# Substitutions in a nanobody designed against a DUF4440 protein

The target is a bacterial DUF4440 domain-containing protein.

Target sequence: MLATTPLEAVKELDDALERGDLEAVLSFYEDDAVVVVEPGRLARGKKDLGEFFTYLFTLTPSARQIKTRVIEAGNIALFISKWVFSGFDGNGQPISREAIATCVFRKNADEKWRLVIDNSFGPAILETTDP

Starting nanobody, numbered sequentially along the chain: QVQLQESGGGLVQAGDSLRLSCAASGRLSSNNAMGWFRQAPGKEREFVAASGSLPVLRDSVKGRFTISRNNAKNTVYLQMNSLKPEDTAVYYCVAIRYKDDDPNSFRFLSFYWGQGTQVTVSS

A model of the two together, with the target as the first chain:
Amino acid sequence: MLATTPLEAVKELDDALERGDLEAVLSFYEDDAVVVVEPGRLARGKKDLGEFFTYLFTLTPSARQIKTRVIEAGNIALFISKWVFSGFDGNGQPISREAIATCVFRKNADEKWRLVIDNSFGPAILETTDP
Amino acid sequence: QVQLQESGGGLVQAGDSLRLSCAASGRLSSNNAMGWFRQAPGKEREFVAASGSLPVLRDSVKGRFTISRNNAKNTVYLQMNSLKPEDTAVYYCVAIRYKDDDPNSFRFLSFYWGQGTQVTVSS
């Protein structure tokens, strides 16, 4: 695991997602991390994240980072990325979505960066009505 | 609603094989996925395999386990070869269903879990 920067963590996370390695994927998240699974819906904690990522594995996922920026402030980092999710639904129809991610990382005592907030939809979450 | 019924568990010796089956009843289409988790005593439930557009297996079982699915019967199978004591667990079937007509929305994603089937591998 070569996650000594937020960008390296994202690259390793993307690789784990593509190969369907749930334990590796979850290792890049804090125990109480929050993931935006879609605008208006959050997943919290390892159980909910596990279910969400298991679903993603069924789509034969691929993630490509087009343009990234990282702002570090001590042990906290803001990661912003223009990226593409690609995959296939159960009928073999291609899925492709481009988004601007806005994610928060924390560097822990082991010098590794882990996600605290994974908002892979970025500002698009403003376009929904919260329940 | 989706109801899941696992079968095929049991007590075997290290090195033996078992085949688990899980039949889904209710409204589950071929574009919905099925898979397997397991939970050993005192441990967290962990992913084993899923059958979506392609099979996905956890690294520790690759080469020993195979997942397959019969869409006409809404049934997923887990072939477990070269079993080890470390594979001892309750194995849970899972089904993942969309409820919405929008294929780009995860808003109505539902996880359904079976009751579990015990697999015990003695040394």

Every structure and binding effect described here is a computed prediction, not a laboratory measurement.

## I96L and F108L

In the binder's CDR3, I96 rests against target T54 and Y55, while F108 only grazes target E38. What happens if both become leucine?

Predicted affinity rises, and this mutant becomes the baseline. L96 keeps the contact with Y55, L108 settles against target E51, and binder Y98 gains a hydrogen bond to target T58, although some contacts with E38 go. Leucine may seat the loop better, but neither substitution can be credited alone.

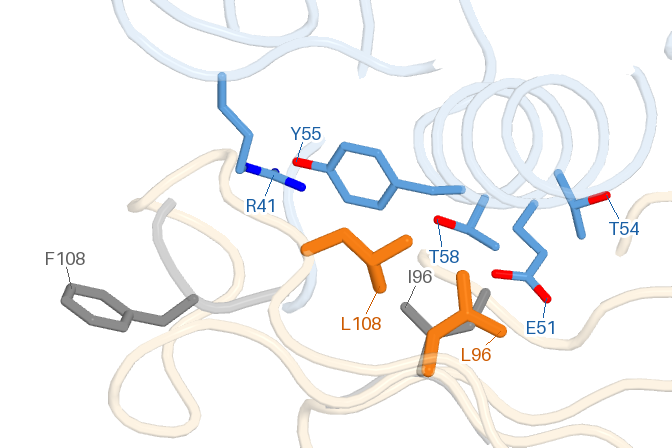
I96L and F108L near target E51, T54 and Y55, with old side chains in gray, new ones in orange and target residues in blue. These views use one predicted model apiece and draw its polar contacts as dashes; the text follows the consensus of the predictions, so the two can differ.

## N31K, Y98N and R107G

Binder N31 brushes target N91, Y98 contacts target Y55 and T58, and R107 forms a salt bridge with target E38. How do N31K, Y98N and R107G fare together?

The mutant ranks far lower, so the baseline stays. The model cannot place it reliably on the target. Losing the aromatic ring beside Y55 is one possible cause, though the three effects cannot be separated here.

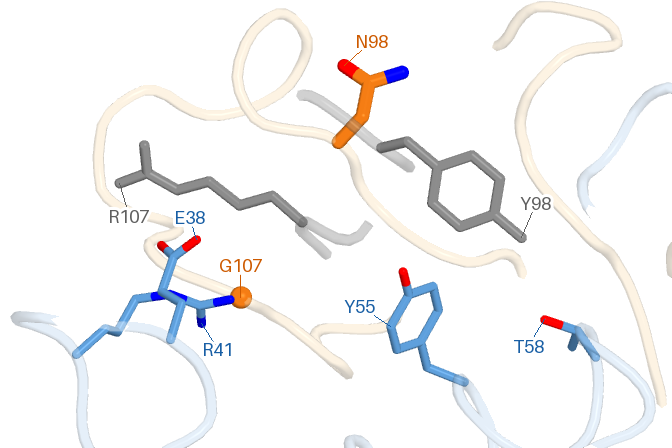
R107G and Y98N laid onto the baseline pose, near target E38, R41, Y55 and T58.

## N104R and R107Y

In CDR3, N104 lies against target D89, and R107 pairs with target E38 while sitting near the like charge of target R41. What follows from arginine at 104 and tyrosine at 107?

The result is a predicted loss, and neither is kept. R104 makes a salt bridge with D89 and touches target I95, while Y107 rests on E38 and R41. Binder F106 loses its contact with target L59, which may contribute, but these reasonable-looking contacts do not readily explain the result.

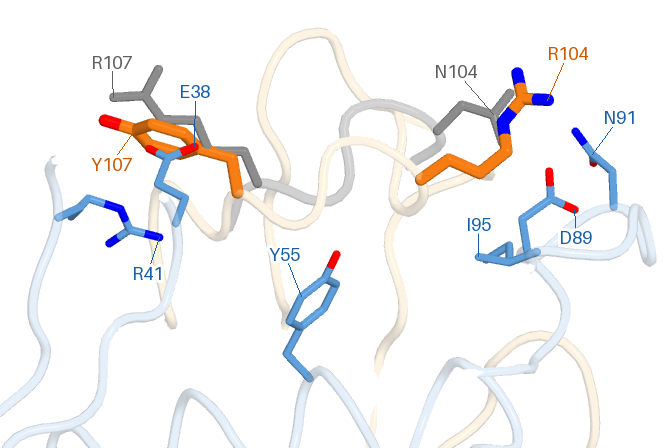
R107Y and N104R with target E38, R41, D89 and I95.

## F111Y

The ring of binder F111, late in CDR3, sits against target E51 and T54. What does adding a hydroxyl through F111Y do?

Predicted affinity falls sharply, and phenylalanine stays. No dependable pose emerges. The hydroxyl may lack room, or it may have to shed water without finding a hydrogen-bond partner in return.

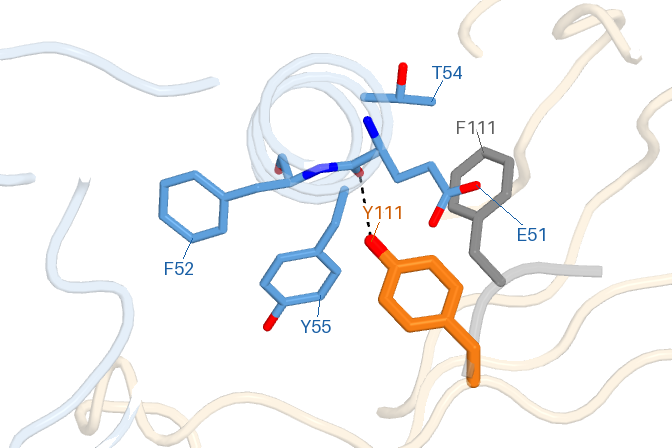
F111Y beside target E51, F52, T54 and Y55.

## L57P

Binder L57, in CDR2, makes only glancing contact with target R19. How does the model respond to proline here?

It finds the mutant far less likely to bind and gives it no clear placement, so leucine remains. With so little contact to lose, the cause probably lies within the nanobody: proline restricts the backbone and removes an amide hydrogen, which could distort CDR2.

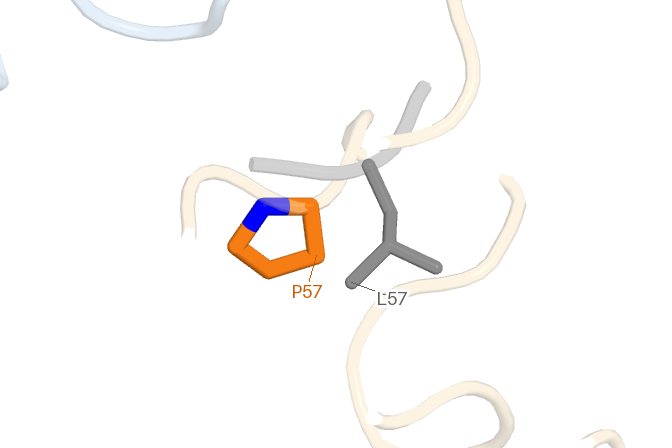
L57P, with no target residue close enough to be drawn.

## N104S

Binder N104 still leans on target D89. What comes of shortening it to serine?

The modelled interaction gets stronger, and N104S joins the baseline. S104 touches target I95, and the neighbouring binder P103 takes up the contact with D89. A smaller side chain may let the loop settle more comfortably. The gain comes even though binder Y98 loses its hydrogen bond to target T58.

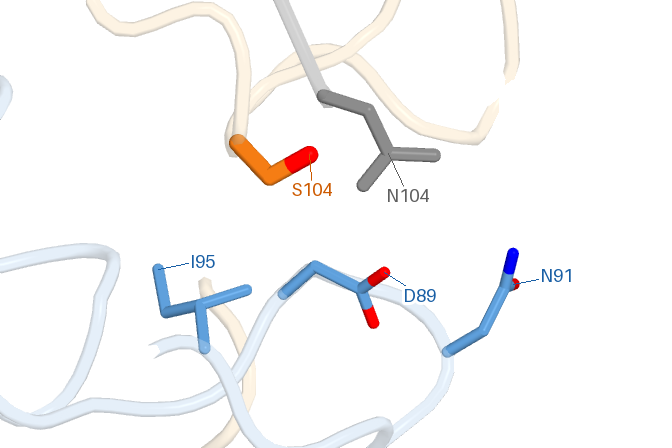
N104S among target D89, N91 and I95.

## N31K, Y98N and L109V

Binder N31 lightly touches target N91, Y98 lies on target Y55, and L109 has no lasting target contact. Where does a mutant with N31K, Y98N and L109V rank?

It ranks far lower, has no trustworthy pose and is dropped. N31K and Y98N have now appeared together in two large losses. Y98N seems the likelier cause, since a short amide cannot replace a broad ring against Y55.

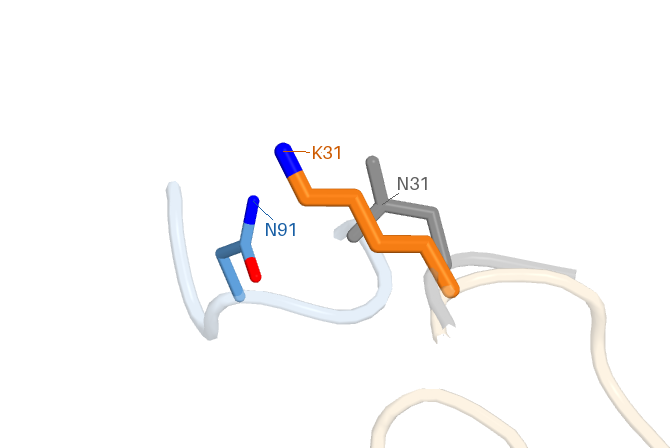
N31K laid onto the baseline pose, beside target N91.

## S104F and L109V

In CDR3, S104 meets target I95, while L109 has no regular partner on the target. What is the effect of S104F with L109V?

The modelled interaction gets weaker, and the baseline holds. F104 lies against target R97, and V109 makes no steady contact. In CDR2, binder L54 gains target F88, but S53 loses its hydrogen bond to target T60 and R58 its salt bridge to target E23. The bulky ring may shift the whole binder, though L109V could contribute.

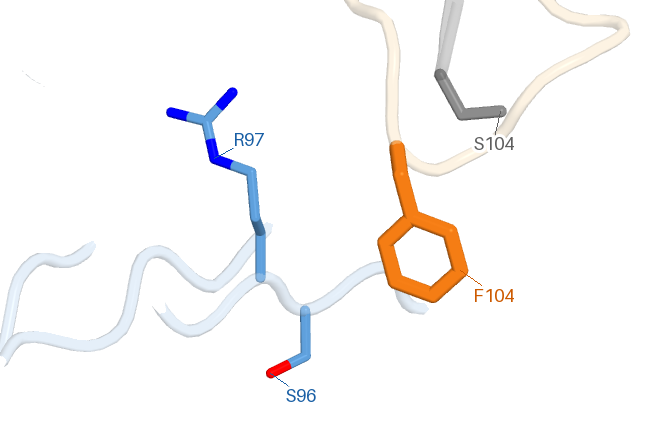
S104F near target S96 and R97, with the old binder laid onto the new pose.

## N31K, S105A and R107G

Binder N31 skims target N91, S105 skims target Y55 and R97, and R107 holds its salt bridge with target E38. What do N31K, S105A and R107G bring?

They bring a predicted gain, and all three are carried forward. K31 has no steady contact, A105 just reaches Y55, and the backbone of G107 hydrogen-bonds to Y55. Binder S53 trades its bonds with target T58 and T60 for one to the backbone of target D89, while binder L54 meets target F88.

Glycine's flexibility may allow the new bond to Y55, although its share of the gain is not isolated. Since N31K and R107G are tolerated here, Y98N becomes a stronger suspect in the earlier losses.

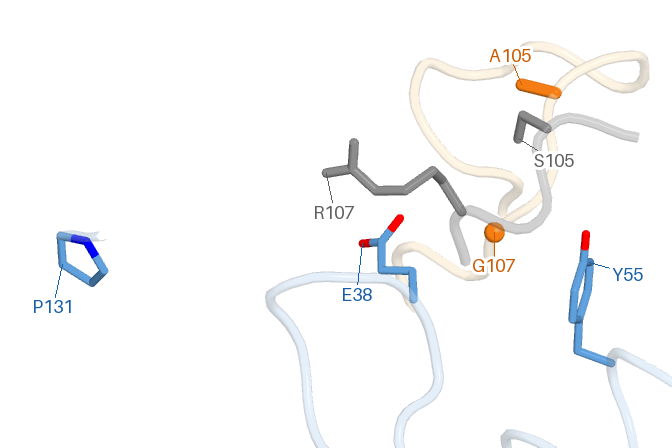
R107G and S105A with target E38, Y55 and P131.

## L54G, S104F and L109V

Binder L54 now rests on target F88, S104 grazes target D89 and N91, and L109 lacks a steady contact. How does the combination of L54G, S104F and L109V compare?

It is much less likely to bind, by the model, and is set aside without a reliable pose. Glycine removes the hydrophobic side chain that meets F88, and phenylalanine may crowd position 104. Either could account for the loss.

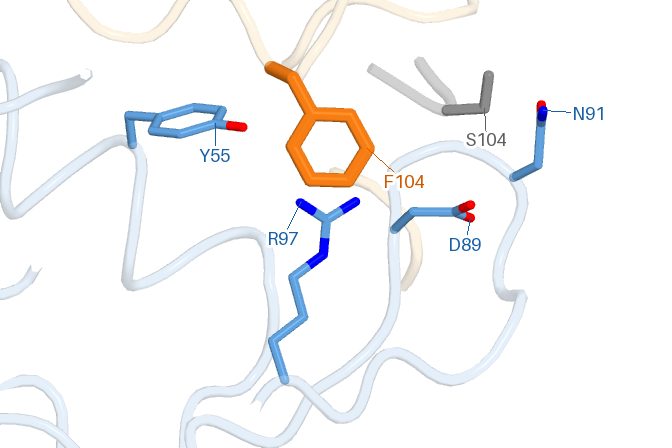
S104F laid onto the baseline pose, near target Y55, D89, N91 and R97.

## N32D and L108S

Binder N32, in CDR1, has no consistent target contact, whereas L108 sits against target E51 and Y55. What if they become aspartate and serine?

Predicted affinity drops steeply, no convincing complex emerges, and both are left behind. Serine offers little of leucine's nonpolar surface, which is a plausible cause, but the new negative charge at 32 cannot be excluded.

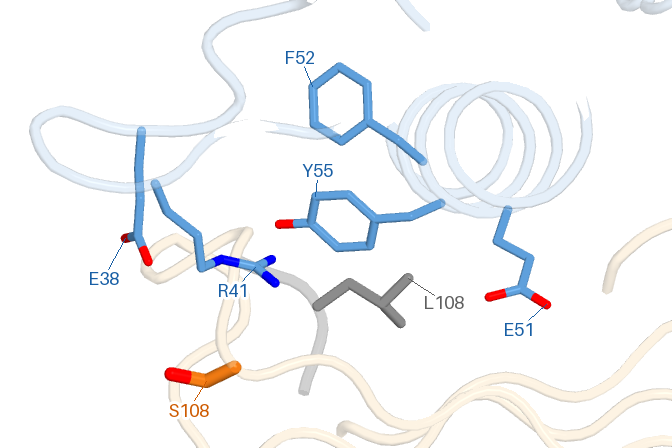
L108S laid onto the baseline pose, near target E38, E51, F52 and Y55.

## L54G, Y98N and L109V

Binder L54 contacts target F88, Y98 spans target Y55 and G90, and L109 still has no firm contact. What is the outcome of L54G, Y98N and L109V together?

A large predicted loss follows, leaving the baseline unchanged. The mutant's position on the target is uncertain. Shrinking both 54 and 98 probably strips packing from two target rings at once, though no single substitution can be blamed.

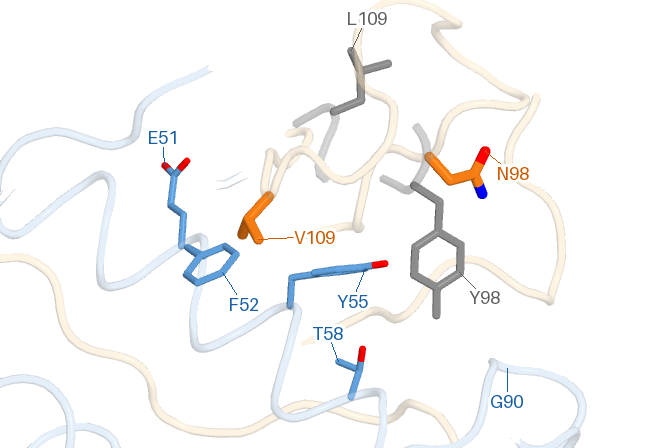
Y98N and L109V with target E51, F52, Y55, T58 and G90.

## L54G, P55L and S104F

In CDR2, L54 lies on target F88 and P55 has no stable contact; in CDR3, S104 brushes target D89 and N91. How do L54G, P55L and S104F affect the ranking?

The mutant ranks much lower and is not kept. There is no settled pose to inspect. Introducing glycine and removing the adjacent proline could loosen CDR2, while S104F again adds bulk to CDR3.

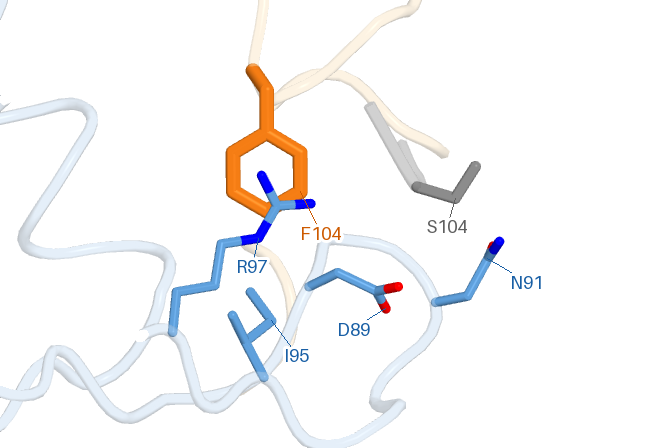
S104F laid onto the baseline pose, beside target D89, N91, I95 and R97.

## S104F

Binder S104 only just reaches target D89 and N91. What does S104F do on its own?

The modelled interaction gets far weaker, with no credible placement, and serine stays. This substitution is therefore enough to cause a large loss, so the mutants combining it with L54G say little about position 54. A preference for small size fits everything tried at 104: serine outranks asparagine, and every mutant with arginine or phenylalanine ranks lower.

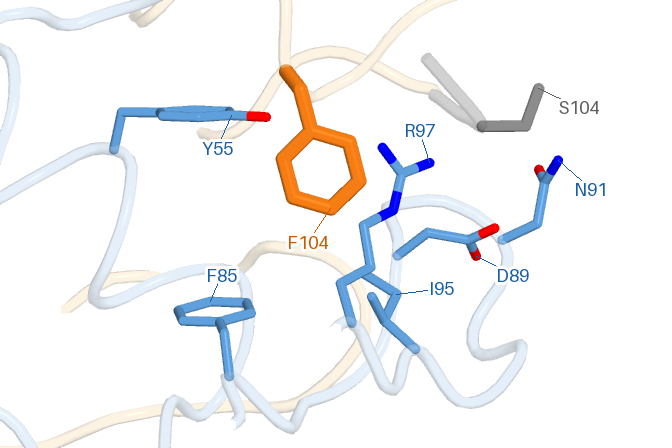
S104F laid onto the baseline pose, among target F85, D89, N91, I95 and R97.

## A33L

The methyl group of binder A33, in CDR1, meets target T58. What happens with the larger leucine?

Predicted affinity falls a long way, and alanine is retained. The model finds no secure arrangement for the pair. Alanine probably fills the available space already, so leucine would push the surfaces apart.

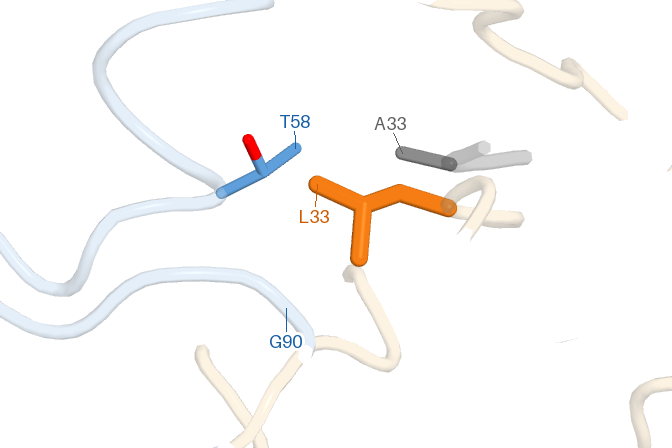
A33L next to target T58 and G90.

## R58N

Binder R58, in CDR2, now forms a salt bridge with target D21. What does neutral asparagine do in its place?

Predicted affinity is about unchanged, and the baseline keeps arginine. N58 makes only faint contact with target G20. The salt bridge apparently adds little, perhaps because water serves these charged groups nearly as well as they serve each other.

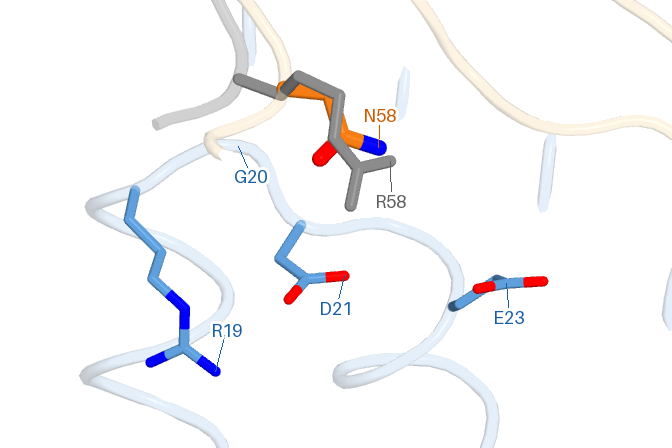
R58N near target R19, G20, D21 and E23.

## F106L

Binder F106, in CDR3, nestles against target Y55, L56 and L59. How does leucine, also hydrophobic, compare?

By the model, this mutant is far less likely to bind, and phenylalanine remains. No reliable pose is available, but the patch seems to need the reach and flat face of a ring as well as hydrophobicity.

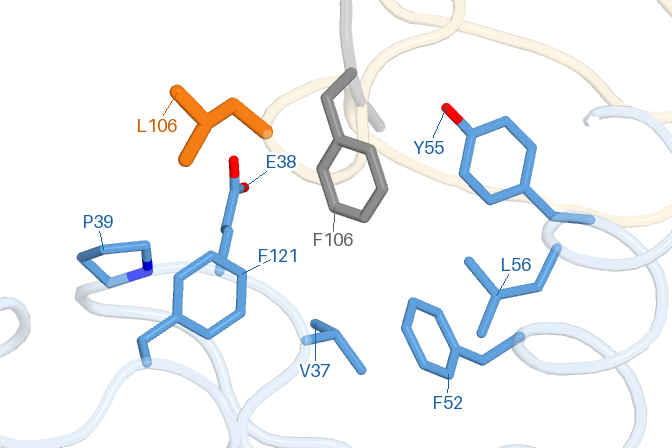
F106L laid onto the baseline pose, near target V37, F52, Y55, L56 and F121.

## The final design and what the target favors

The best design carries N31K, I96L, N104S, S105A, R107G and F108L. It ranks far higher than the starting nanobody, and its interface is predicted with moderate confidence.

Final sequence: QVQLQESGGGLVQAGDSLRLSCAASGRLSSKNAMGWFRQAPGKEREFVAASGSLPVLRDSVKGRFTISRNNAKNTVYLQMNSLKPEDTAVYYCVALRYKDDDPSAFGLLSFYWGQGTQVTVSS

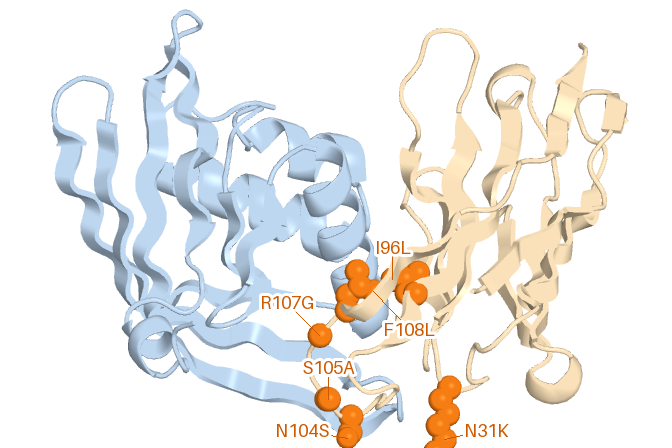
The final complex, with the target in pale blue, the binder in pale orange and side chains that differ from the start as orange spheres.

What, then, does this target want from a binder? The predictions favor aromatic and nonpolar side chains covering the target helix from E51 to L59. Binder L96, Y98, F106 and L108 gather around target Y55, and the backbone of G107 hydrogen-bonds to it. Binder F111 covers target E51 and T54, and A33 meets target T58. Framework residues F37, F47 and W113 also contact this helix, though none is varied. Alongside, binder S53, L54 and P103 engage the target stretch from F88 to N91.

The clearest preferences come from single substitutions: phenylalanine at binder positions 106 and 111, and small side chains at 33 and 104. Combined substitutions suggest, less firmly, tyrosine at 98, leucine at 96 and 108, and glycine at 107. Salt bridges from 58 and 107 appear dispensable. The predictions argue against bulk at 33 or 104, proline at 57, a hydroxyl on the ring at 111, and trimming the rings and nonpolar side chains that enclose target Y55.